# Fitting a nanobody to a mycobacterial phosphatase

The surface covered by this nanobody on low molecular weight protein-tyrosine phosphatase A of *Mycobacterium bovis* consisted mostly of loops. One presented a tryptophan and a histidine, and another carried two adjacent tyrosines flanked by aspartates. Nearby helices added charged, polar and hydrophobic side chains.

Target sequence: MSDPLHVTFVCTGNICRSPMAEKMFAQQLRHRGLGDAVRVTSAGTGNWHVGSCADERAAGVLRAHGYPTDHRAAQVGTEHLAADLLVALDRNHARLLRQLGVEAARVRMLRSFDPRSGTHALDVEDPYYGDHSDFEEVFAVIESALPGLHDWVDERLARNGPS

Starting nanobody (VHH): QLQLQESGPGLVKPSETLSLTCTVSGGSVSERKVGWGWIRQPPGKGLEWIGDINHSRFAHYNPSLENRVTISVDTSKNQFSLKLSSVTAADTAVYYCARFTARAQSPPEADVRGQGTLVTVSS

This is the structural model for those sequences.
Amino acid sequence: MSDPLHVTFVCTGNICRSPMAEKMFAQQLRHRGLGDAVRVTSAGTGNWHVGSCADERAAGVLRAHGYPTDHRAAQVGTEHLAADLLVALDRNHARLLRQLGVEAARVRMLRSFDPRSGTHALDVEDPYYGDHSDFEEVFAVIESALPGLHDWVDERLARNGPS
Amino acid sequence: QLQLQESGPGLVKPSETLSLTCTVSGGSVSERKVGWGWIRQPPGKGLEWIGDINHSRFAHYNPSLENRVTISVDTSKNQFSLKLSSVTAADTAVYYCARFTARAQSPPEADVRGQGTLVTVSS
């Protein structure tokens, strides 16, 4: 068994959007029996929340839908930059990852995995200054995009292993 | 035009609580989708975000300060406030109140900021 496929989610503070995506995707993968084949992480482009738990509003939404909430915020570092796929929550995250030298083929906007999304407006809105309904909207947007991300994972695992 | 004005004591003794108030005019602390909060600049250093609070009174704080900081809102007076407990000389700084908007980059930048008030921590 080679090293697991590494998918990392990136937002600004790593307390709202990217932890929600990480916990949702990782749990869905575990339920598919893929927990050892795919490593899922998340990180922020900023550093002022490093060490913090997930935003309690994000954790509340995760908990209400049966997802884990354990999290410690991290800033994007060499381990994240080396991931097989970096999933940006908005265009500024994608731009910053490219500026850090990540090749275009490894950076994707989260909503680009949702076939119902057009080619525009692929940002996941930052719920930081919002209310509970903004966090529910972030959850719904992530949930809608994850099936396409599962398809991406399946295609990559088929190339790399016996099936 | 939105204006923010800091008020409070300019001198605080070590181990005591720093307390500042920001009065908002030309706008409302109940404005949705913004944060109301505080930044500071210690002598010879850059700006440091302290924390912010939204219209639902949900607050976030700089992790390095979060055990000592409280930000609150008084909608009846159109004000918000800062309390920073257990101060030391390291907390001497110019303190600014500010309005923040959602940002894709860190740290959040104020789109409106007060004039600033120097708070000195000294025995």
């Amino acid at each position: 068994m080679s090293d697991p496929l590494h998918v990392t989610f990136v937002c600004t503070g790593n307390i709202c959007r990217s932890p929600m995506a990480e916990k949702m995707f990782a749990q869905q993968l575990r339920h598919r029996g893929l927990g050892d084949a795919v490593r899922v992480t998340s990180a922020g482009t900023g550093n002022w929340h490093v060490g913090s738990c997930a935003d309690e509003r994000a954790a509340g939404v995760l908990r209400a839908h049966g997802y884990p909430t354990d999290h410690r915020a991290a800033q994007v570092g060499t381990e994240h930059l080396a991931a097989d796929l970096l999933v940006a929550l908005d265009r500024n995250h994608a731009r910053l990852l490219r500026q850090l030298g990540v090749e275009a083929a490894r950076v994707r906007m989260l909503r680009s995995f949702d076939p119902r999304s057009g080619t525009h407006a692929l940002d996941v809105e930052d719920p930081y200054y919002g209310d509970h309904s903004d966090f529910e909207e972030v959850f719904a947007v992530i949930e809608s995009a994850l099936p396409g991300l599962h398809d991406w994972v399946d295609e990559r695992l088929a190339r790399n292993g016996p099936s | 035009q939105l204006q923010l004005q800091e008020s409070g004591p300019g001198l605080v003794k070590p181990s005591e609580t720093l307390s500042l108030t920001c009065t908002v005019s030309g706008g409302s602390v109940s404005e949705r989708k913004v944060g109301w909060g505080w930044i500071r600049q210690p002598p010879g250093k850059g700006l440091e975000w302290i924390g912010d609070i939204n219209h639902s009174r949900f607050a976030h704080y700089n992790p390095s300060l979060e055990n000592r900081v409280t930000i609150s809102v008084d909608t009846s007076k159109n004000q918000f406030s800062l309390k920073l407990s257990s101060v030391t000389a390291a907390d001497t700084a110019v303190y600014y109140c500010a309005r923040f908007t959602a940002r894709a980059q860190s740290p959040p930048e104020a789109d409106v900021r007060g004039q600033g008030t120097l708070v000195t921590v000294s025995s």

However plausible, the structures and binding effects described here were computed, not measured. Residues were numbered sequentially along each chain, without an antibody numbering scheme. Every mutation was made in the binder, and each candidate was compared with the working design, the best one up to that point.

## 1. Glycine in place of Ser106

Consider glycine in place of Ser106 in CDR3. Predicted affinity was neither raised nor lowered, and the starting design was retained. Serine had packed against the target's Gly46 and Trp48, whereas glycine only grazed them and Thr12. New contacts elsewhere, including a salt bridge from binder Lys33 to target Glu125, may have offset the loss.

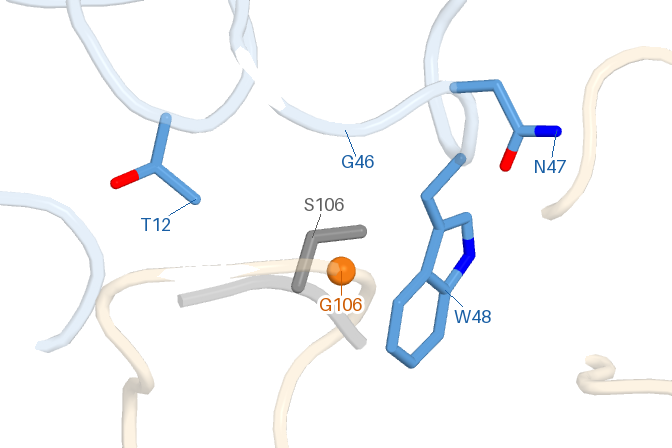
Glycine (orange) in place of Ser106 (gray), with target Thr12, Gly46, Asn47 and Trp48 in blue. Each close-up shows one of several predicted models, with close polar atoms joined by dashes; the text follows the consensus of the predictions, so the two can differ.

## 2. Valine in place of Arg32, methionine in place of Ser106

All told, the candidate with valine in place of Arg32 and methionine in place of Ser106 was predicted to bind no differently, and was set aside. Valine gave up a CDR1 salt bridge to target Asp131, while the longer methionine lay against target Thr45, Gly46 and Leu96. Added packing may have balanced the lost charge pair.

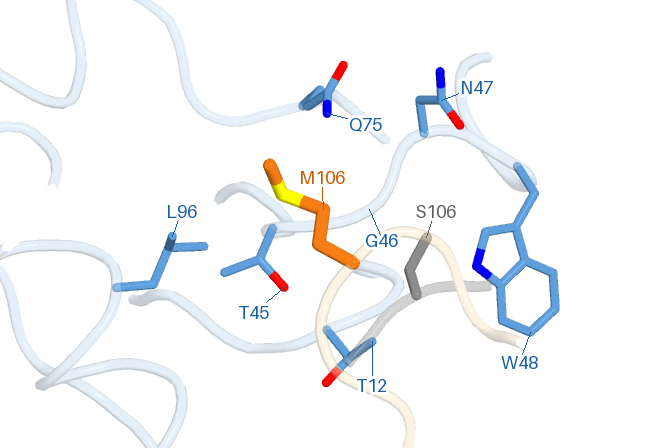
Methionine in place of Ser106, with target residues including Thr45, Gly46, Trp48 and Leu96.

## 3. Tyrosine in place of His60

With tyrosine in place of His60 in CDR2, affinity was estimated to be lower, so histidine stayed. It had hydrogen-bonded to target Asp55 and rested against target Tyr128. The mutant could not be placed reliably, but the larger ring was perhaps unable to reproduce that bonding geometry.

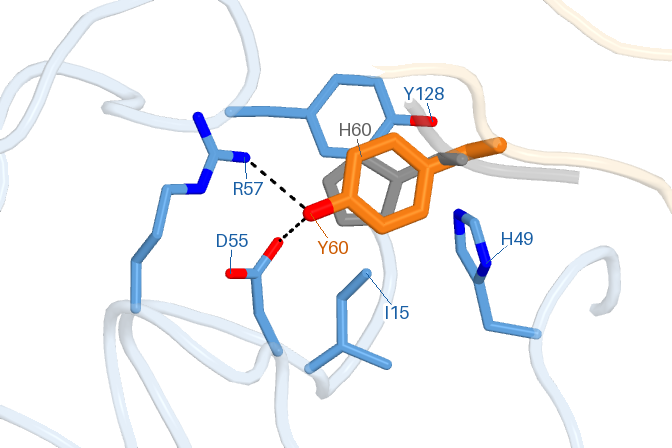
Tyrosine in place of His60, with target residues including His49, Asp55 and Tyr128.

## 4. Proline in place of Ala102

There was reason to expect that proline in place of Ala102 strengthened binding, and this candidate became the working design. Alanine had scarcely reached target Asp126 and Tyr129. Proline packed against Tyr129, and binder His60 gained a hydrogen bond to target Tyr128. Proline's ring often sits well against aromatic side chains, and it may also have steadied CDR3.

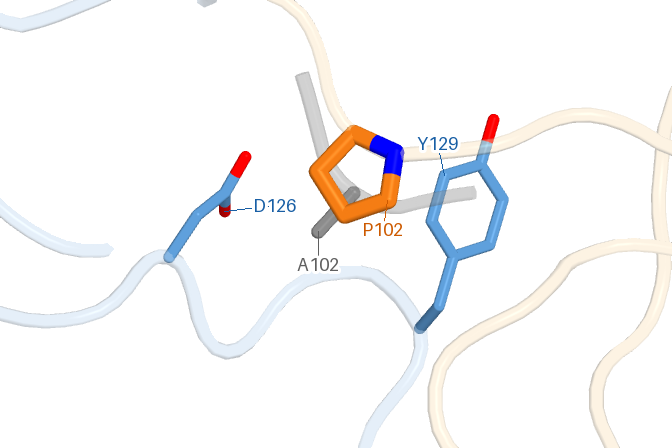
Proline in place of Ala102, with target Asp126 and Tyr129.

## 5. Serine in place of Val34, histidine in place of Ser56

Consider serine in place of Val34 in CDR1 and histidine in place of Ser56 in CDR2. Predicted affinity was greatly lowered, and both were discarded. Val34 had only brushed target Tyr129, as Ser56 had target Asp131. These slight contacts did not explain so large a drop, and no dependable model of the mutant complex emerged.

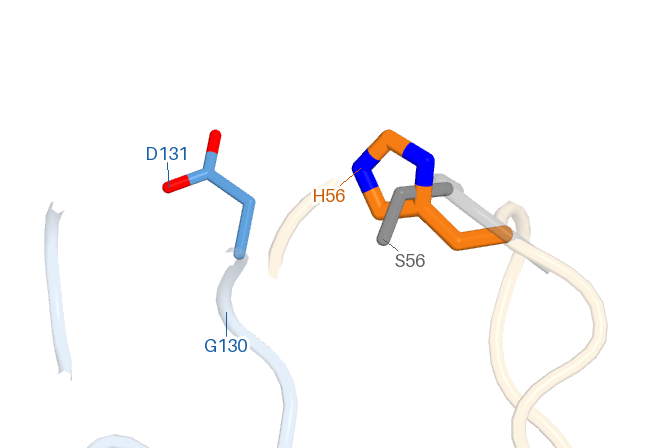
Histidine in place of Ser56, with target Gly130 and Asp131.

## 6. Arginine in place of Lys33, leucine in place of Pro108

All told, the candidate with arginine in place of Lys33 and leucine in place of Pro108 was predicted to bind more strongly, and both were carried forward. Arginine preserved the salt bridge to Asp134 on a target helix. In CDR3, leucine lost proline's contact with target Trp48, and packing against target Asn92 passed from binder Ala104 to Gln105. Arginine's broad charged group or a shift in CDR3 could have helped, but neither mutation was tested alone.

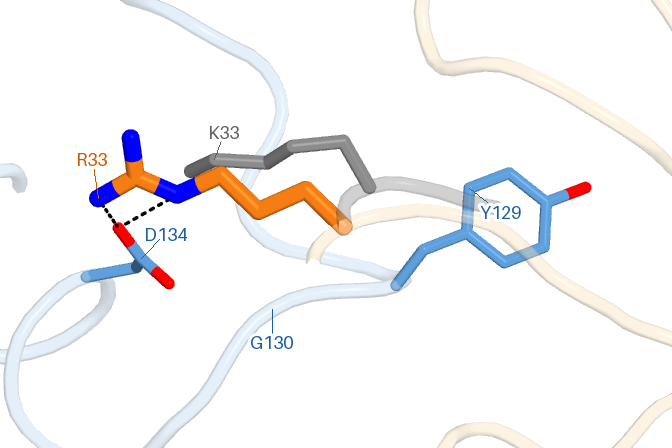
Arginine in place of Lys33, with target Tyr129, Gly130 and Asp134.

## 7. Leucine in place of Val34, tyrosine in place of Asp52

With leucine in place of Val34 and tyrosine in place of Asp52, estimated affinity remained close to that of the working design, which was kept. Leucine, like valine, hardly met target Tyr129. The CDR2 tyrosine still packed against target Tyr128 and Tyr129, and hydrogen-bonded to target Arg57 and the Tyr128 backbone. Gains may have been cancelled by losses elsewhere, including the bond from binder His60 to target Asp55.

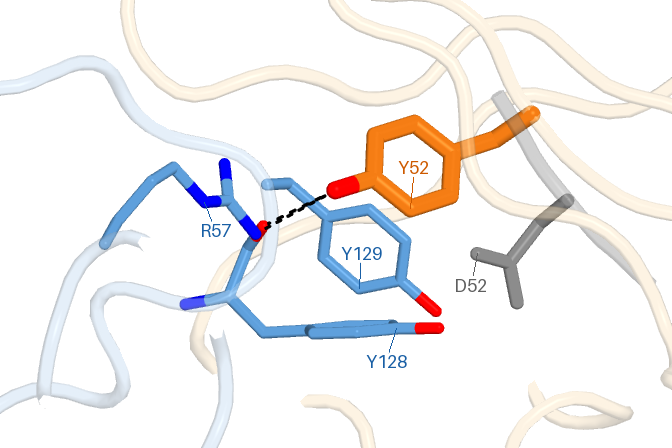
Tyrosine in place of Asp52, with target Arg57, Tyr128 and Tyr129.

## 8. Aspartate in place of Phe58

Aspartate in place of Phe58 in CDR2 was expected to make binding neither stronger nor weaker, and was not adopted. Both side chains lay against target Arg57, and aspartate added a salt bridge to it. However, binder Asp52, Asn54 and His60 lost contacts with the target's tyrosine pair, which plausibly erased the benefit.

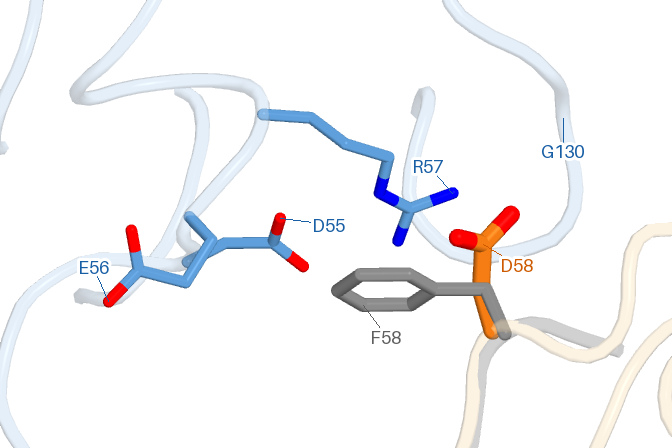
Aspartate in place of Phe58, with target Asp55, Glu56, Arg57 and Gly130.

## 9. Tyrosine in place of Arg32, isoleucine in place of Asn54

Consider tyrosine in place of Arg32 and isoleucine in place of Asn54. Computed affinity was essentially unchanged, and the working design stood. Tyrosine replaced the salt bridge to target Asp131 with a hydrogen bond and packing. In CDR2, isoleucine could not make asparagine's bonds to the backbone of target Tyr129 and Gly130, but it packed against both target tyrosines. Nonpolar contact apparently compensated for polar contact.

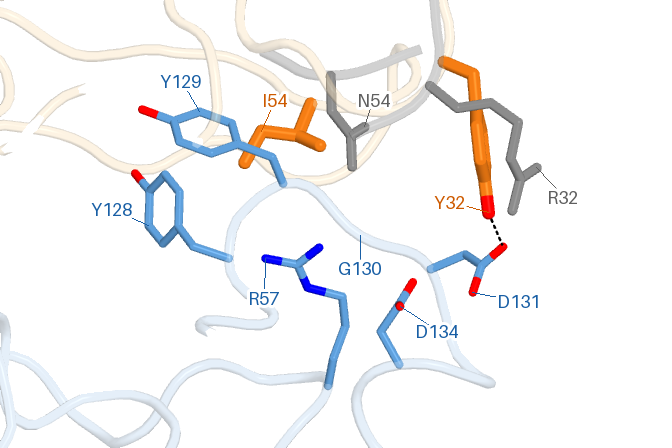
Isoleucine in place of Asn54 and tyrosine in place of Arg32, with target residues including Tyr128, Tyr129 and Asp131.

## 10. Tyrosines in place of Asn54 and His55

All told, the candidate with tyrosines in place of Asn54 and His55 was predicted to bind far more weakly, and was dropped. Asn54 had hydrogen-bonded to the target backbone, and His55 to target Asp131. Two bulky rings may have crowded this loop, although the mutant's placement was too uncertain to show it.

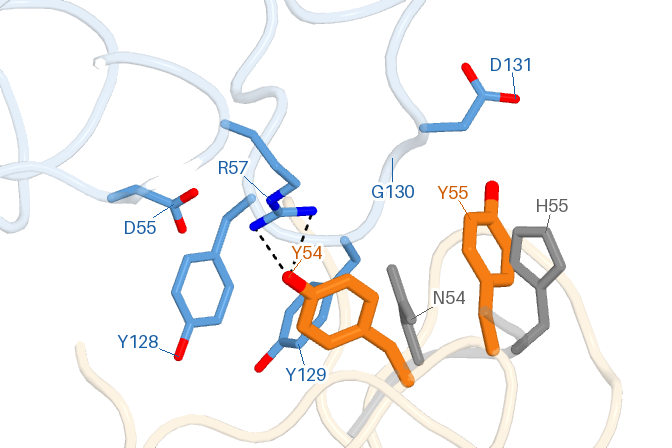
Tyrosines in place of Asn54 and His55, with target residues including Tyr129, Gly130 and Asp131.

## 11. Asparagine in place of Arg32, phenylalanine in place of His60

With asparagine in place of Arg32 and phenylalanine in place of His60, affinity was estimated to be far lower, and neither was kept. No trustworthy binding geometry was obtained. Asparagine lacked the charge to pair with target Asp131, and phenylalanine could not supply histidine's hydrogen bonds to target Asp55 and Tyr128. Earlier tolerance at position 32, together with candidate 3, suggested that losing His60 mattered more.

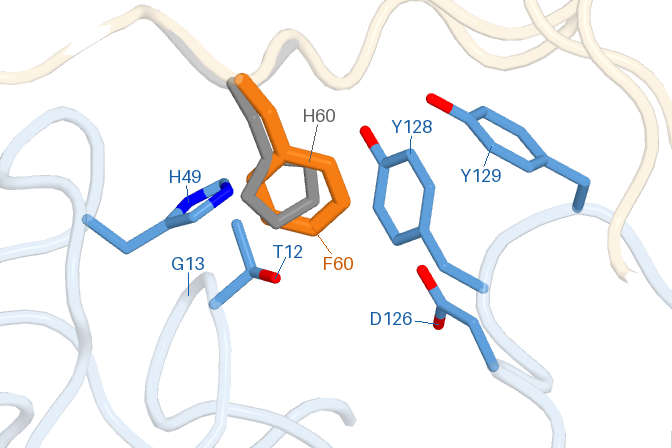
Phenylalanine in place of His60, with the old binder laid onto the new pose and target residues including His49, Asp126 and Tyr128.

## 12. Leucine in place of Phe100, threonine in place of Pro102

There was reason to expect stronger binding with leucine in place of Phe100 and threonine in place of Pro102, and both entered the working design. These CDR3 positions continued to pack against target Tyr129, and threonine also reached target Asp126. Its small polar side chain may have suited this boundary between aromatic and acidic surface, though leucine's contribution could not be separated.

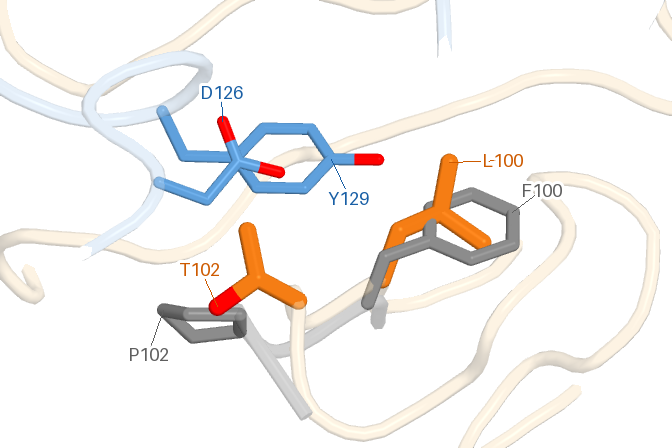
Threonine in place of Pro102 and leucine in place of Phe100, with target Asp126 and Tyr129.

## 13. Tyrosine in place of Val34, leucine in place of Gln105

Consider tyrosine in place of Val34 and leucine in place of Gln105. Predicted affinity was lowered, and the pair was rejected. Despite its size, tyrosine still only skimmed target Tyr129. In CDR3, leucine packed against target Asn92 and Leu96 but forfeited glutamine's hydrogen bond to target Arg95. That loss or the bulk at position 34 could have been responsible.

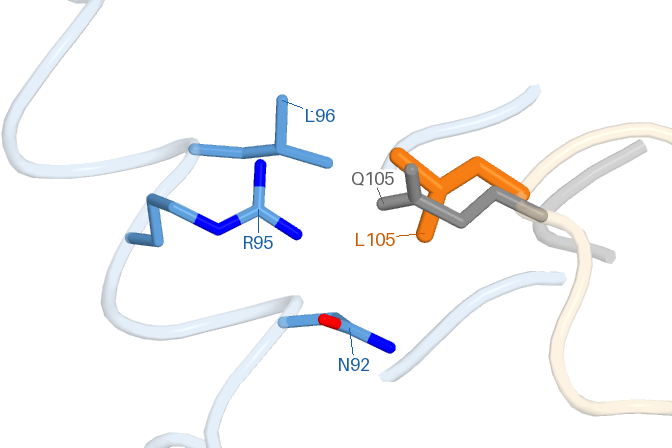
Leucine in place of Gln105, with target Asn92, Arg95 and Leu96.

## 14. Valine in place of Arg33

All told, predictions suggested that valine in place of Arg33 probably weakened binding, so arginine remained. The short, uncharged valine lost the salt bridge to target Asp134 and made only glancing contact with target Tyr129, consistent with a preference for positive charge here.

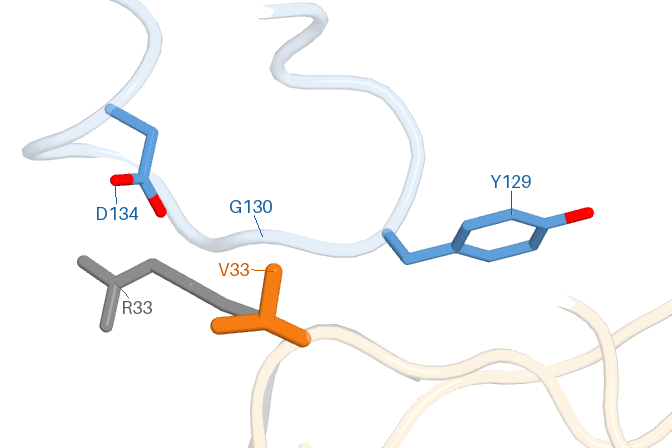
Valine in place of Arg33, with target Tyr129, Gly130 and Asp134.

## The resulting design and the target's preferences

Candidate 12 was the best overall, with a confidently modelled interface and far stronger predicted binding than the start. It carried arginine in place of Lys33, leucine in place of Phe100, threonine in place of Ala102 and leucine in place of Pro108.

Final sequence: QLQLQESGPGLVKPSETLSLTCTVSGGSVSERRVGWGWIRQPPGKGLEWIGDINHSRFAHYNPSLENRVTISVDTSKNQFSLKLSSVTAADTAVYYCARLTTRAQSPLEADVRGQGTLVTVSS

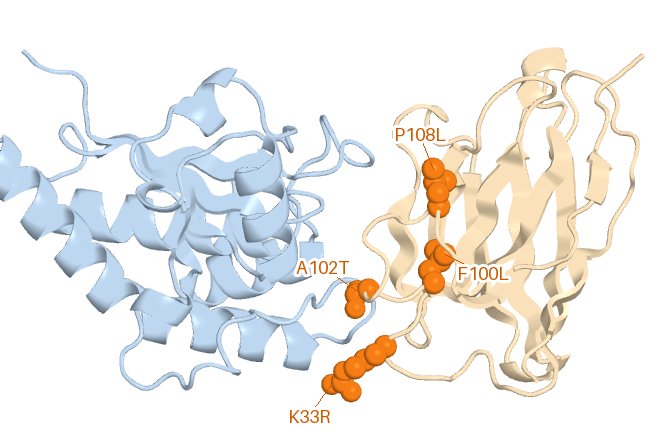
The whole final complex, with the target pale blue, the binder pale orange and side chains that differ from the start as orange spheres.

The predictions favored a binder gathered around the target's Tyr128 and Tyr129. In CDR2, this meant compact hydrogen-bonding residues at 52, 54 and especially 60, where histidine also engaged target Asp55, although tyrosine at 52 and isoleucine at 54 were tolerated in paired mutations. In CDR3, it meant modest packing side chains, leucine at 100 together with threonine at 102.

Around this core, the favored design offered arginine at 33 to target Asp134, glutamine at 105 to target Arg95, and framework Trp49 to target Trp48 and His49. Binder positions 32, 58 and 106 accepted some changes without predicted gain. The predictions argued against tyrosine or phenylalanine at 60, paired tyrosines at 54 and 55, serine at 34 with histidine at 56, tyrosine at 34 with leucine at 105, and probably the loss of positive charge at 33.